The site on this target, a DUF3168 domain-containing protein from Lichenihabitans psoromatis, posed a problem of mixed chemistry. Its strands and loops placed aliphatic side chains among acidic ones, with a histidine and an arginine close by, so a binder had to cover nonpolar surface while accommodating the charges beside it.

Target sequence: MIEPTYALQVAMTAALKAGQGVGAPLFDRVPVTTPDPYVSLGDHRFVPAAADCLDRLGAVHSTLHVFSTAYGSKEARAIAGAIIDRLDHAVIDLGPDWGAIEIAFTGSRIVPEPDGKTSHVVITFTTLLDPA

Starting nanobody (VHH): QVQLVESGGGLVQPGGSLRLSCVDSRSSFDYSFSNWYRQAPGKERELVAALGSRGGTIYADSVKGRFTISRDNAKNTVYLQMRDLKPEDTAVYYCNLLDRRTRRRLPWGQGTQVTVSS

Structure prediction before any mutation:
Amino acid sequence: MIEPTYALQVAMTAALKAGQGVGAPLFDRVPVTTPDPYVSLGDHRFVPAAADCLDRLGAVHSTLHVFSTAYGSKEARAIAGAIIDRLDHAVIDLGPDWGAIEIAFTGSRIVPEPDGKTSHVVITFTTLLDPA
Amino acid sequence: QVQLVESGGGLVQPGGSLRLSCVDSRSSFDYSFSNWYRQAPGKERELVAALGSRGGTIYADSVKGRFTISRDNAKNTVYLQMRDLKPEDTAVYYCNLLDRRTRRRLPWGQGTQVTVSS
């Protein structure tokens, strides 16, 4: 079985870095001393197509996290907006194994952090996949 | 059964133009993700162009600037406009449609032959 989540992460990273970027550095695995703001994008869950529904597609569910300690939530929300603008409906070639795909934004929310200072936005996407 | 029908292929001289069509009379394309693939003799099938549900596009490097994918939702038709055709564009062209709401792919059609030669 060809696992798609690394190829998808590489493609998402490229889309998010294009042009002026999203206003924060991107990490798969965030180093311990990382200054804010930043984005974590290493969380993908692959659900293959069901064996008993041959014309139905599999999916990758992706979760991105924005962190900021700027006063209030404005910076975190602006970074999240830029992420959504770049990824929602993005059409990407994942190469010969997975072909062309389209990313769909599925939701976002702000999550309270224990320190009371950090704004944390969780952003979710779904990408439908069929082996090429 | 729902089946895509490709048309518009033919024999054309180098530098010529063709417009391929992909139609499904029984489907709605409103939330579709549409692709064109081609397969030349002795080669594997390759992606040519893709059109997202809100108009985003990608093209194979070999066709950028020469081919344009588009959709007419009122006619349930996806087009591939091909310009400045070259002998290496000779292939059977296939369209594919994915319905994003139902998470289904429509069965492949028969394809349409494009031949570019003097």

Residues are numbered sequentially along each chain, not by an antibody scheme. All structures and outcomes here were computed, and none was measured in a lab. Each design was a single mutation in the best binder so far, called the parent.

## Design 1: S53Q

Introduced into the binder, S53Q lowered the predicted affinity. In the parent, S53 of CDR2 hydrogen-bonded to the target's H89 and E102, also engaging E102 through a backbone hydrogen bond. The glutamine variant could not be placed reliably, perhaps because its longer side chain did not fit this polar spot. Serine stayed.

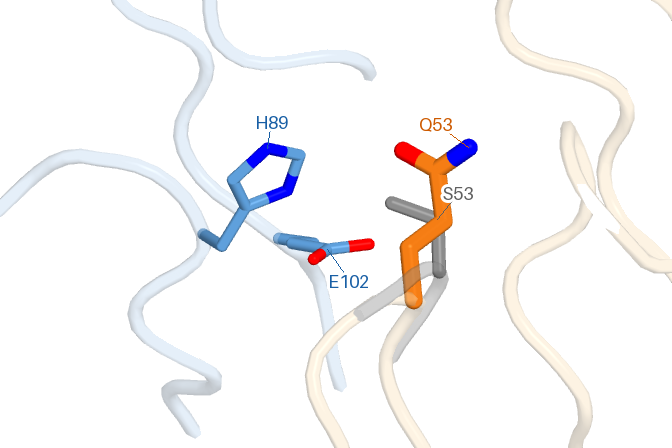
S53Q beside target H89 and E102, with the old side chain gray, the new one orange and target residues blue, as in all close-ups. Only one of the repeated predictions is pictured each time, with dashes for its possible hydrogen bonds; the text goes by what most predictions agree on, which may be fewer bonds.

## Design 2: R54I

Modeling suggested that, with R54I, the binder gained affinity. R54 in CDR2 had both hydrogen-bonded to the target's H89 and rested against it. Isoleucine kept only the packing, which implied that nonpolar contact with the histidine mattered more than the hydrogen bond. This design became the parent.

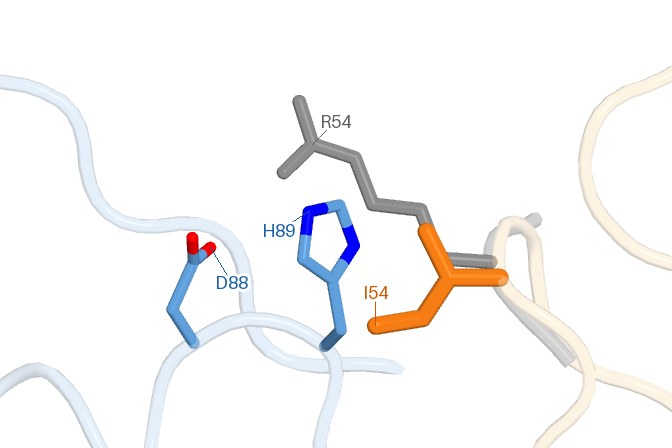
R54I with target D88 and H89.

## Design 3: S53N

When S53N was assessed, the binder fell far short of the parent in predicted binding. No dependable pose emerged to replace the serine's hydrogen bonds with target H89 and E102. Asparagine is shorter than glutamine, but either amide was probably too bulky where a small hydroxyl had fitted.

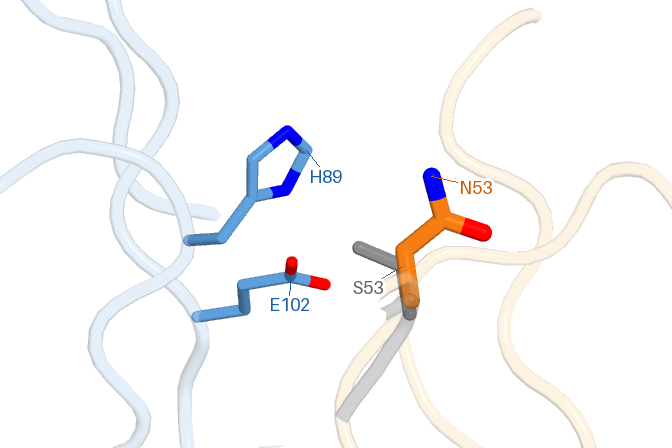
S53N with target H89 and E102.

## Design 4: I54D

The I54D variant showed much poorer predicted binding. Isoleucine had lain against the target's H89, whereas aspartate left the binder's placement uncertain. A short carboxylate offers little nonpolar surface, and it may also have been repelled by the target's nearby E102.

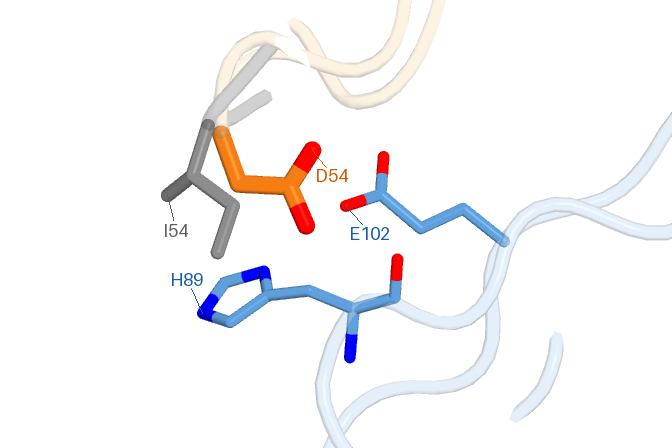
I54D laid onto the parent's pose, with target H89 and E102.

## Design 5: I54P

With I54P, computed binding to the target got much worse. No trustworthy pose was found, so the fate of the contact with target H89 was unclear. Proline is nonpolar, but it restricts the backbone and lacks an amide hydrogen, so it may have distorted the loop next to the binder's S53. Isoleucine was retained.

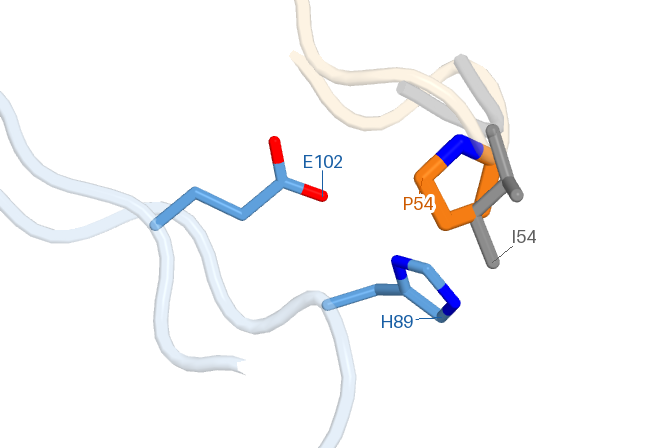
I54P laid onto the parent's pose, with target H89 and E102.

## Design 6: I58S

Carrying I58S, the modeled complex appeared about as stable as the parent's. I58 in CDR2 had stretched across the target's V91, I92 and D93, while serine reached only V91. The wider contact apparently contributed little, but with nothing gained, the parent kept I58.

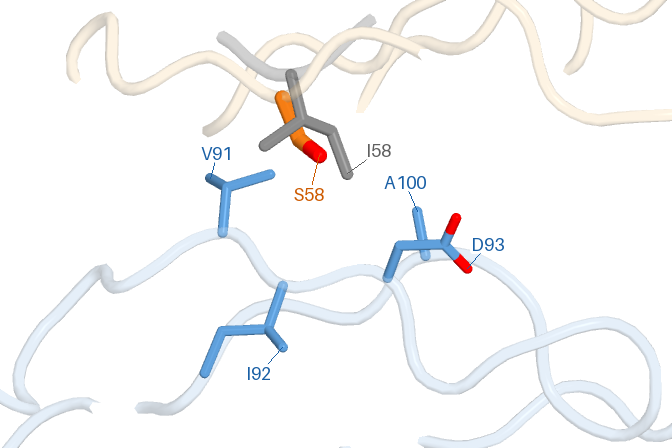
I58S with target V91, I92, D93 and A100.

## Design 7: R100L

Placed in CDR3, R100L improved the predicted affinity. Arginine had leaned on the target's E102 and L128 and formed a salt bridge with E102, whereas leucine only grazed them. These contacts did not explain the gain, although a compact nonpolar residue may have been easier to accommodate beside L128. The mutation was carried forward.

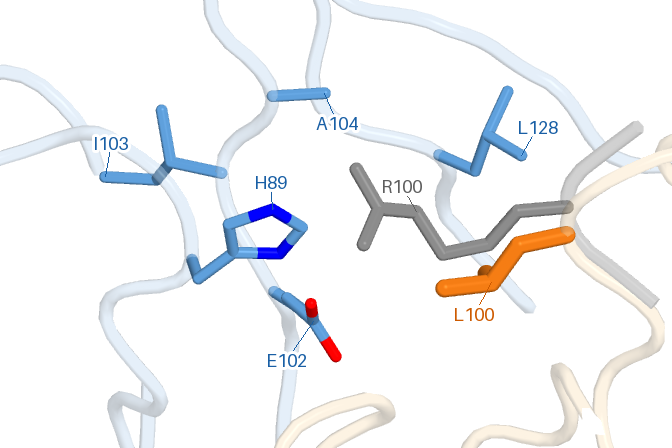
R100L with target H89, E102, I103, A104 and L128.

## Design 8: F33Y

Modeling indicated that, with F33Y, the binder lost a great deal of affinity. F33 in CDR1 had covered the target's V91, A100, I101 and E102. Tyrosine still touched I101 and E102 and hydrogen-bonded to the backbone of A100 and I101, but it no longer packed against V91 or A100. Elsewhere, binder N96 gained a hydrogen bond to target D130.

The new bonds did not compensate, possibly because the hydroxyl added bulk and polarity to a tight, largely nonpolar patch. The mutation was dropped.

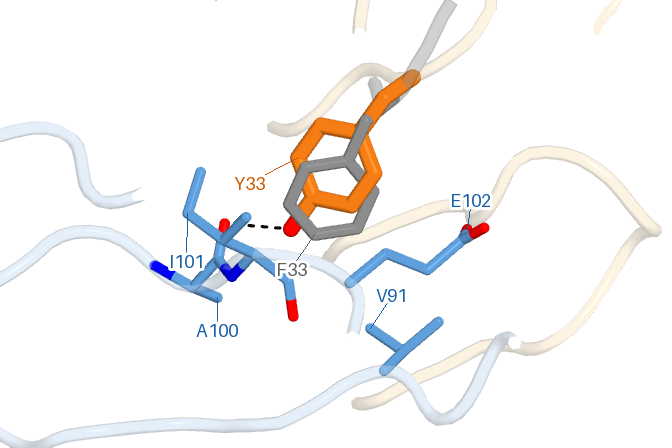
F33Y with target V91, A100, I101 and E102.

## Design 9: R105Y

With R105Y, the binder was predicted to underperform the parent. R105 in CDR3 had lain against the target's D130 in a salt bridge, and its backbone had hydrogen-bonded to that of D55. Tyrosine exchanged all of this for contact with L57. A positive charge seemed to suit these acidic loops better than an aromatic ring, and arginine stayed.

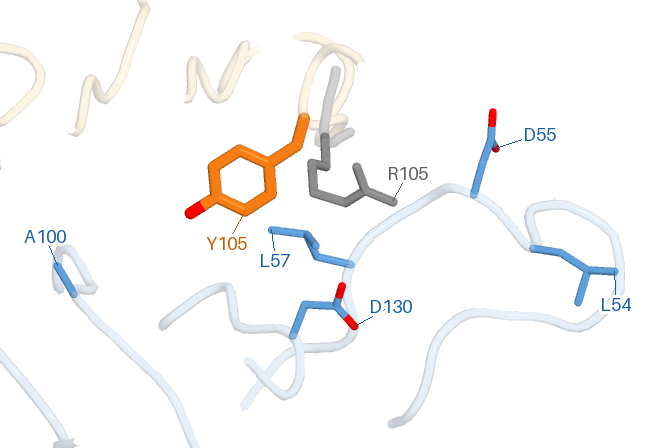
R105Y with target L54, D55, L57, A100 and D130.

## Design 10: R103K

The R103K variant showed essentially unchanged binding in the predictions. Like arginine, lysine at this CDR3 position paired its backbone with that of target L57 and rested against L128. Neither interaction should need a guanidinium group, which probably explained the tolerance. The parent kept R103.

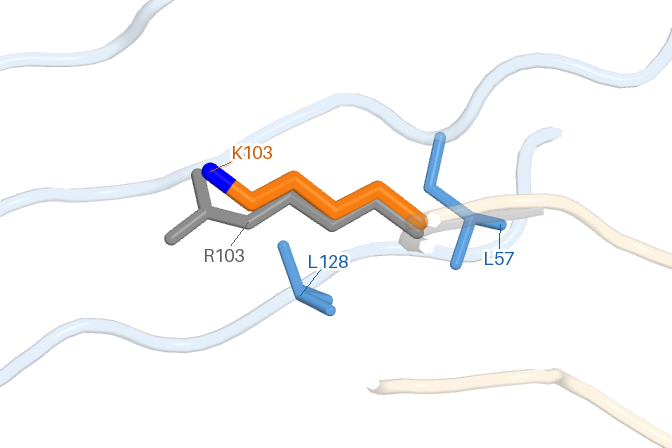
R103K with target L57 and L128.

## Design 11: F33L

In the case of F33L, predicted binding got better. Leucine kept the phenylalanine's contacts with target A100 and I101 and gave up those with V91 and E102. Taken with the tyrosine result, this suggested that a smaller aliphatic side chain fitted the strand more comfortably than a ring, despite covering less of it. This design became the parent.

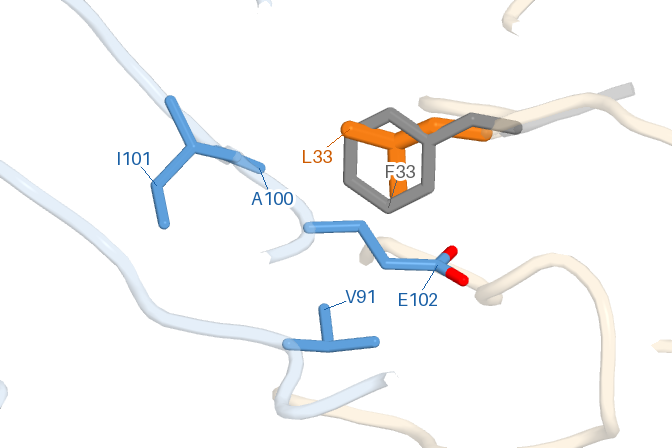
F33L with target V91, A100, I101 and E102.

## Design 12: L100I

Carrying L100I, the complex appeared less stable in the modeling. In the current parent, L100 sat against the target's E102 and L128, and isoleucine did the same, so the contacts gave no reason for the loss. Branching nearer the backbone may have suited CDR3 less well. Leucine was kept.

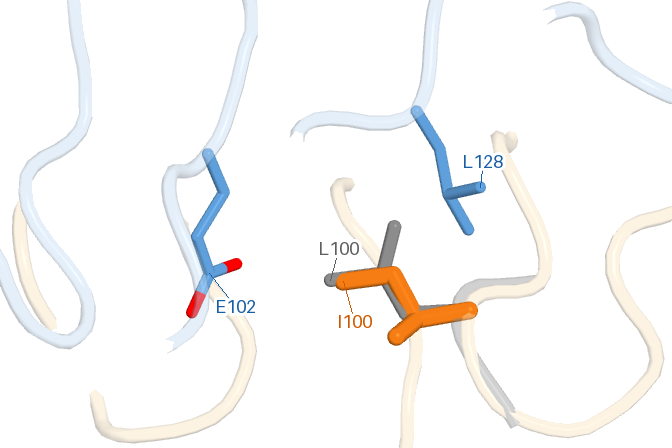
L100I with target E102 and L128.

## Design 13: R104Y

Introduced into CDR3, R104Y left the predicted affinity about the same. Arginine had packed against the target's D55 and formed a salt bridge with it, but also lay near the like charge of target R56. Tyrosine kept only the packing, so the lost attraction and the relieved repulsion may have offset each other. R104 remained.

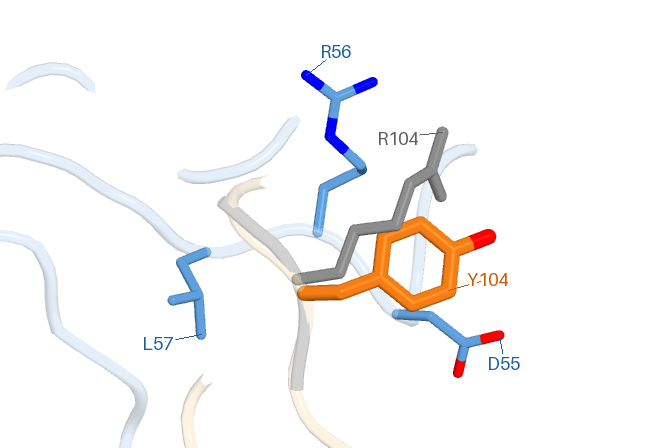
R104Y with target D55, R56 and L57.

## Design 14: L33I

Modeling suggested that, with L33I, the binder retained its affinity. Isoleucine touched target A100 and I101, as leucine had, and also reached E102. Target A100 meanwhile lost contact with the binder's framework L47 and gained it with I58. Either aliphatic isomer seemed to suit this patch, and the parent kept leucine.

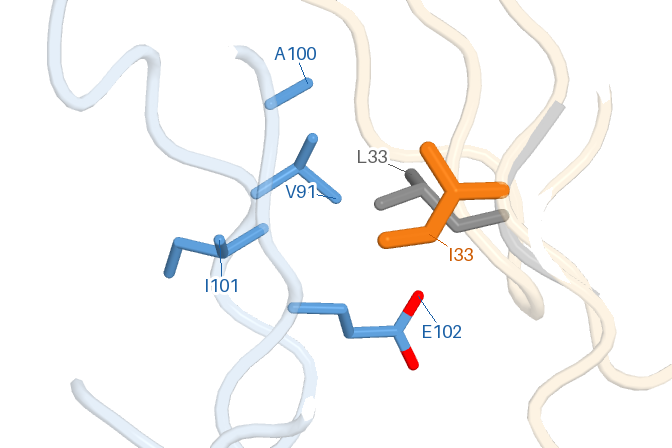
L33I with target V91, A100, I101 and E102.

## Design 15: L100R

When the reversion L100R was assessed, predicted binding fell far below the parent's. Leucine had contacted target E102 and L128, but arginine held no lasting contact with the target and did not recover its earlier salt bridge. The binder shifted, and its R104 no longer packed against target D55. This agreed with design 7 in favoring leucine, now with L33 present, and the mutation was dropped.

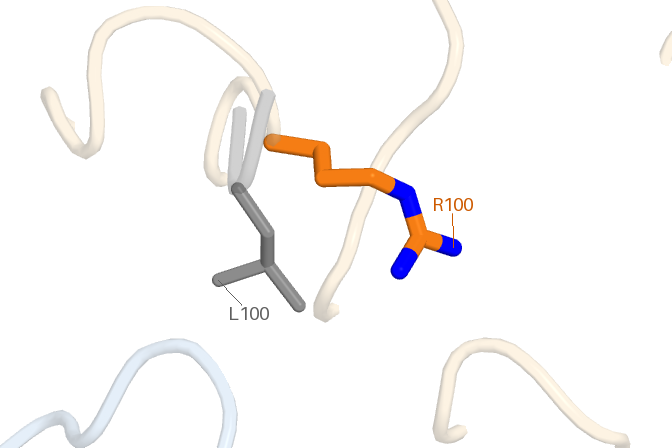
L100R, with the parent binder laid onto the new pose and no target residue close enough to be drawn.

## Design 16: D99M

The D99M variant showed about the same computed binding as the parent. Both aspartate and methionine at this CDR3 position merely brushed the target's L57. The side chain was probably too peripheral for its charge to matter, and D99 stayed.

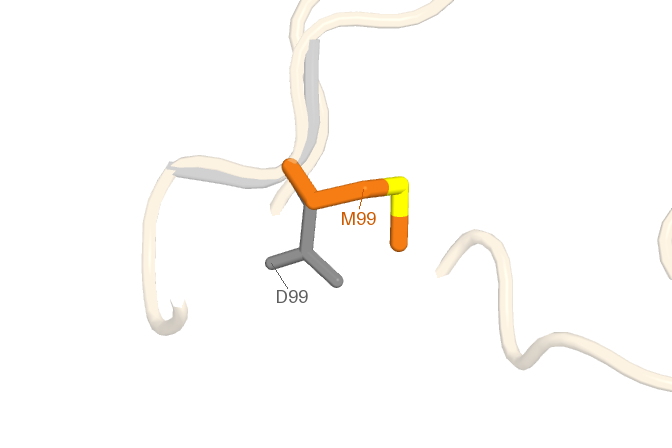
D99M, with no target residue close enough to be drawn.

## What the predictions favored

The best binder was design 11, which carried F33L/R54I/R100L. Its interface was modeled with confidence, and its predicted binding was far better than that of the starting nanobody.

Final sequence: QVQLVESGGGLVQPGGSLRLSCVDSRSSFDYSLSNWYRQAPGKERELVAALGSIGGTIYADSVKGRFTISRDNAKNTVYLQMRDLKPEDTAVYYCNLLDLRTRRRLPWGQGTQVTVSS

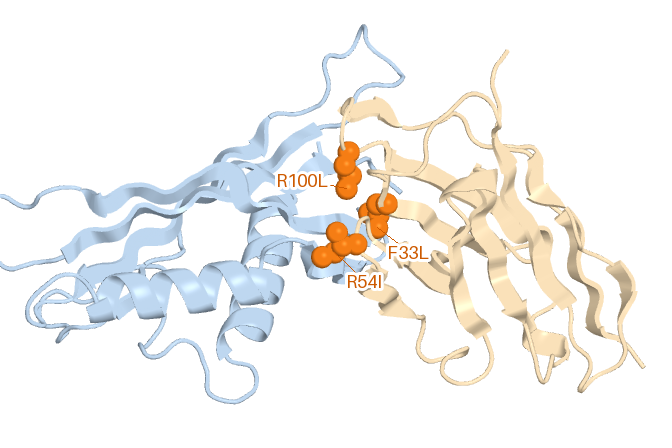
The whole final complex, with the target pale blue, the binder pale orange and the side chains that differ from the start as orange spheres.

Against the target's strands, the predictions favored medium-sized aliphatic side chains: leucine or isoleucine at binder position 33 for A100 and I101, isoleucine at 54 for H89, and leucine specifically at 100 for E102 and L128. The polar exception was S53, whose small hydroxyl suited target H89 and E102. Binder L47 and L98 added contacts but were never varied.

Against the target's loops, the predictions favored R105, with its salt bridge to D130, along with backbone pairing of binder positions 103 and 105 with target L57 and D55. Positions 58, 99, 103 and 104 each tolerated the one substitution tried.

The changes to avoid were amides at 53, aspartate or proline at 54, tyrosine at 33 or 105, and arginine or isoleucine at 100. On the strands, a side chain's fit appeared to matter more to predicted binding than an extra hydrogen bond or salt bridge.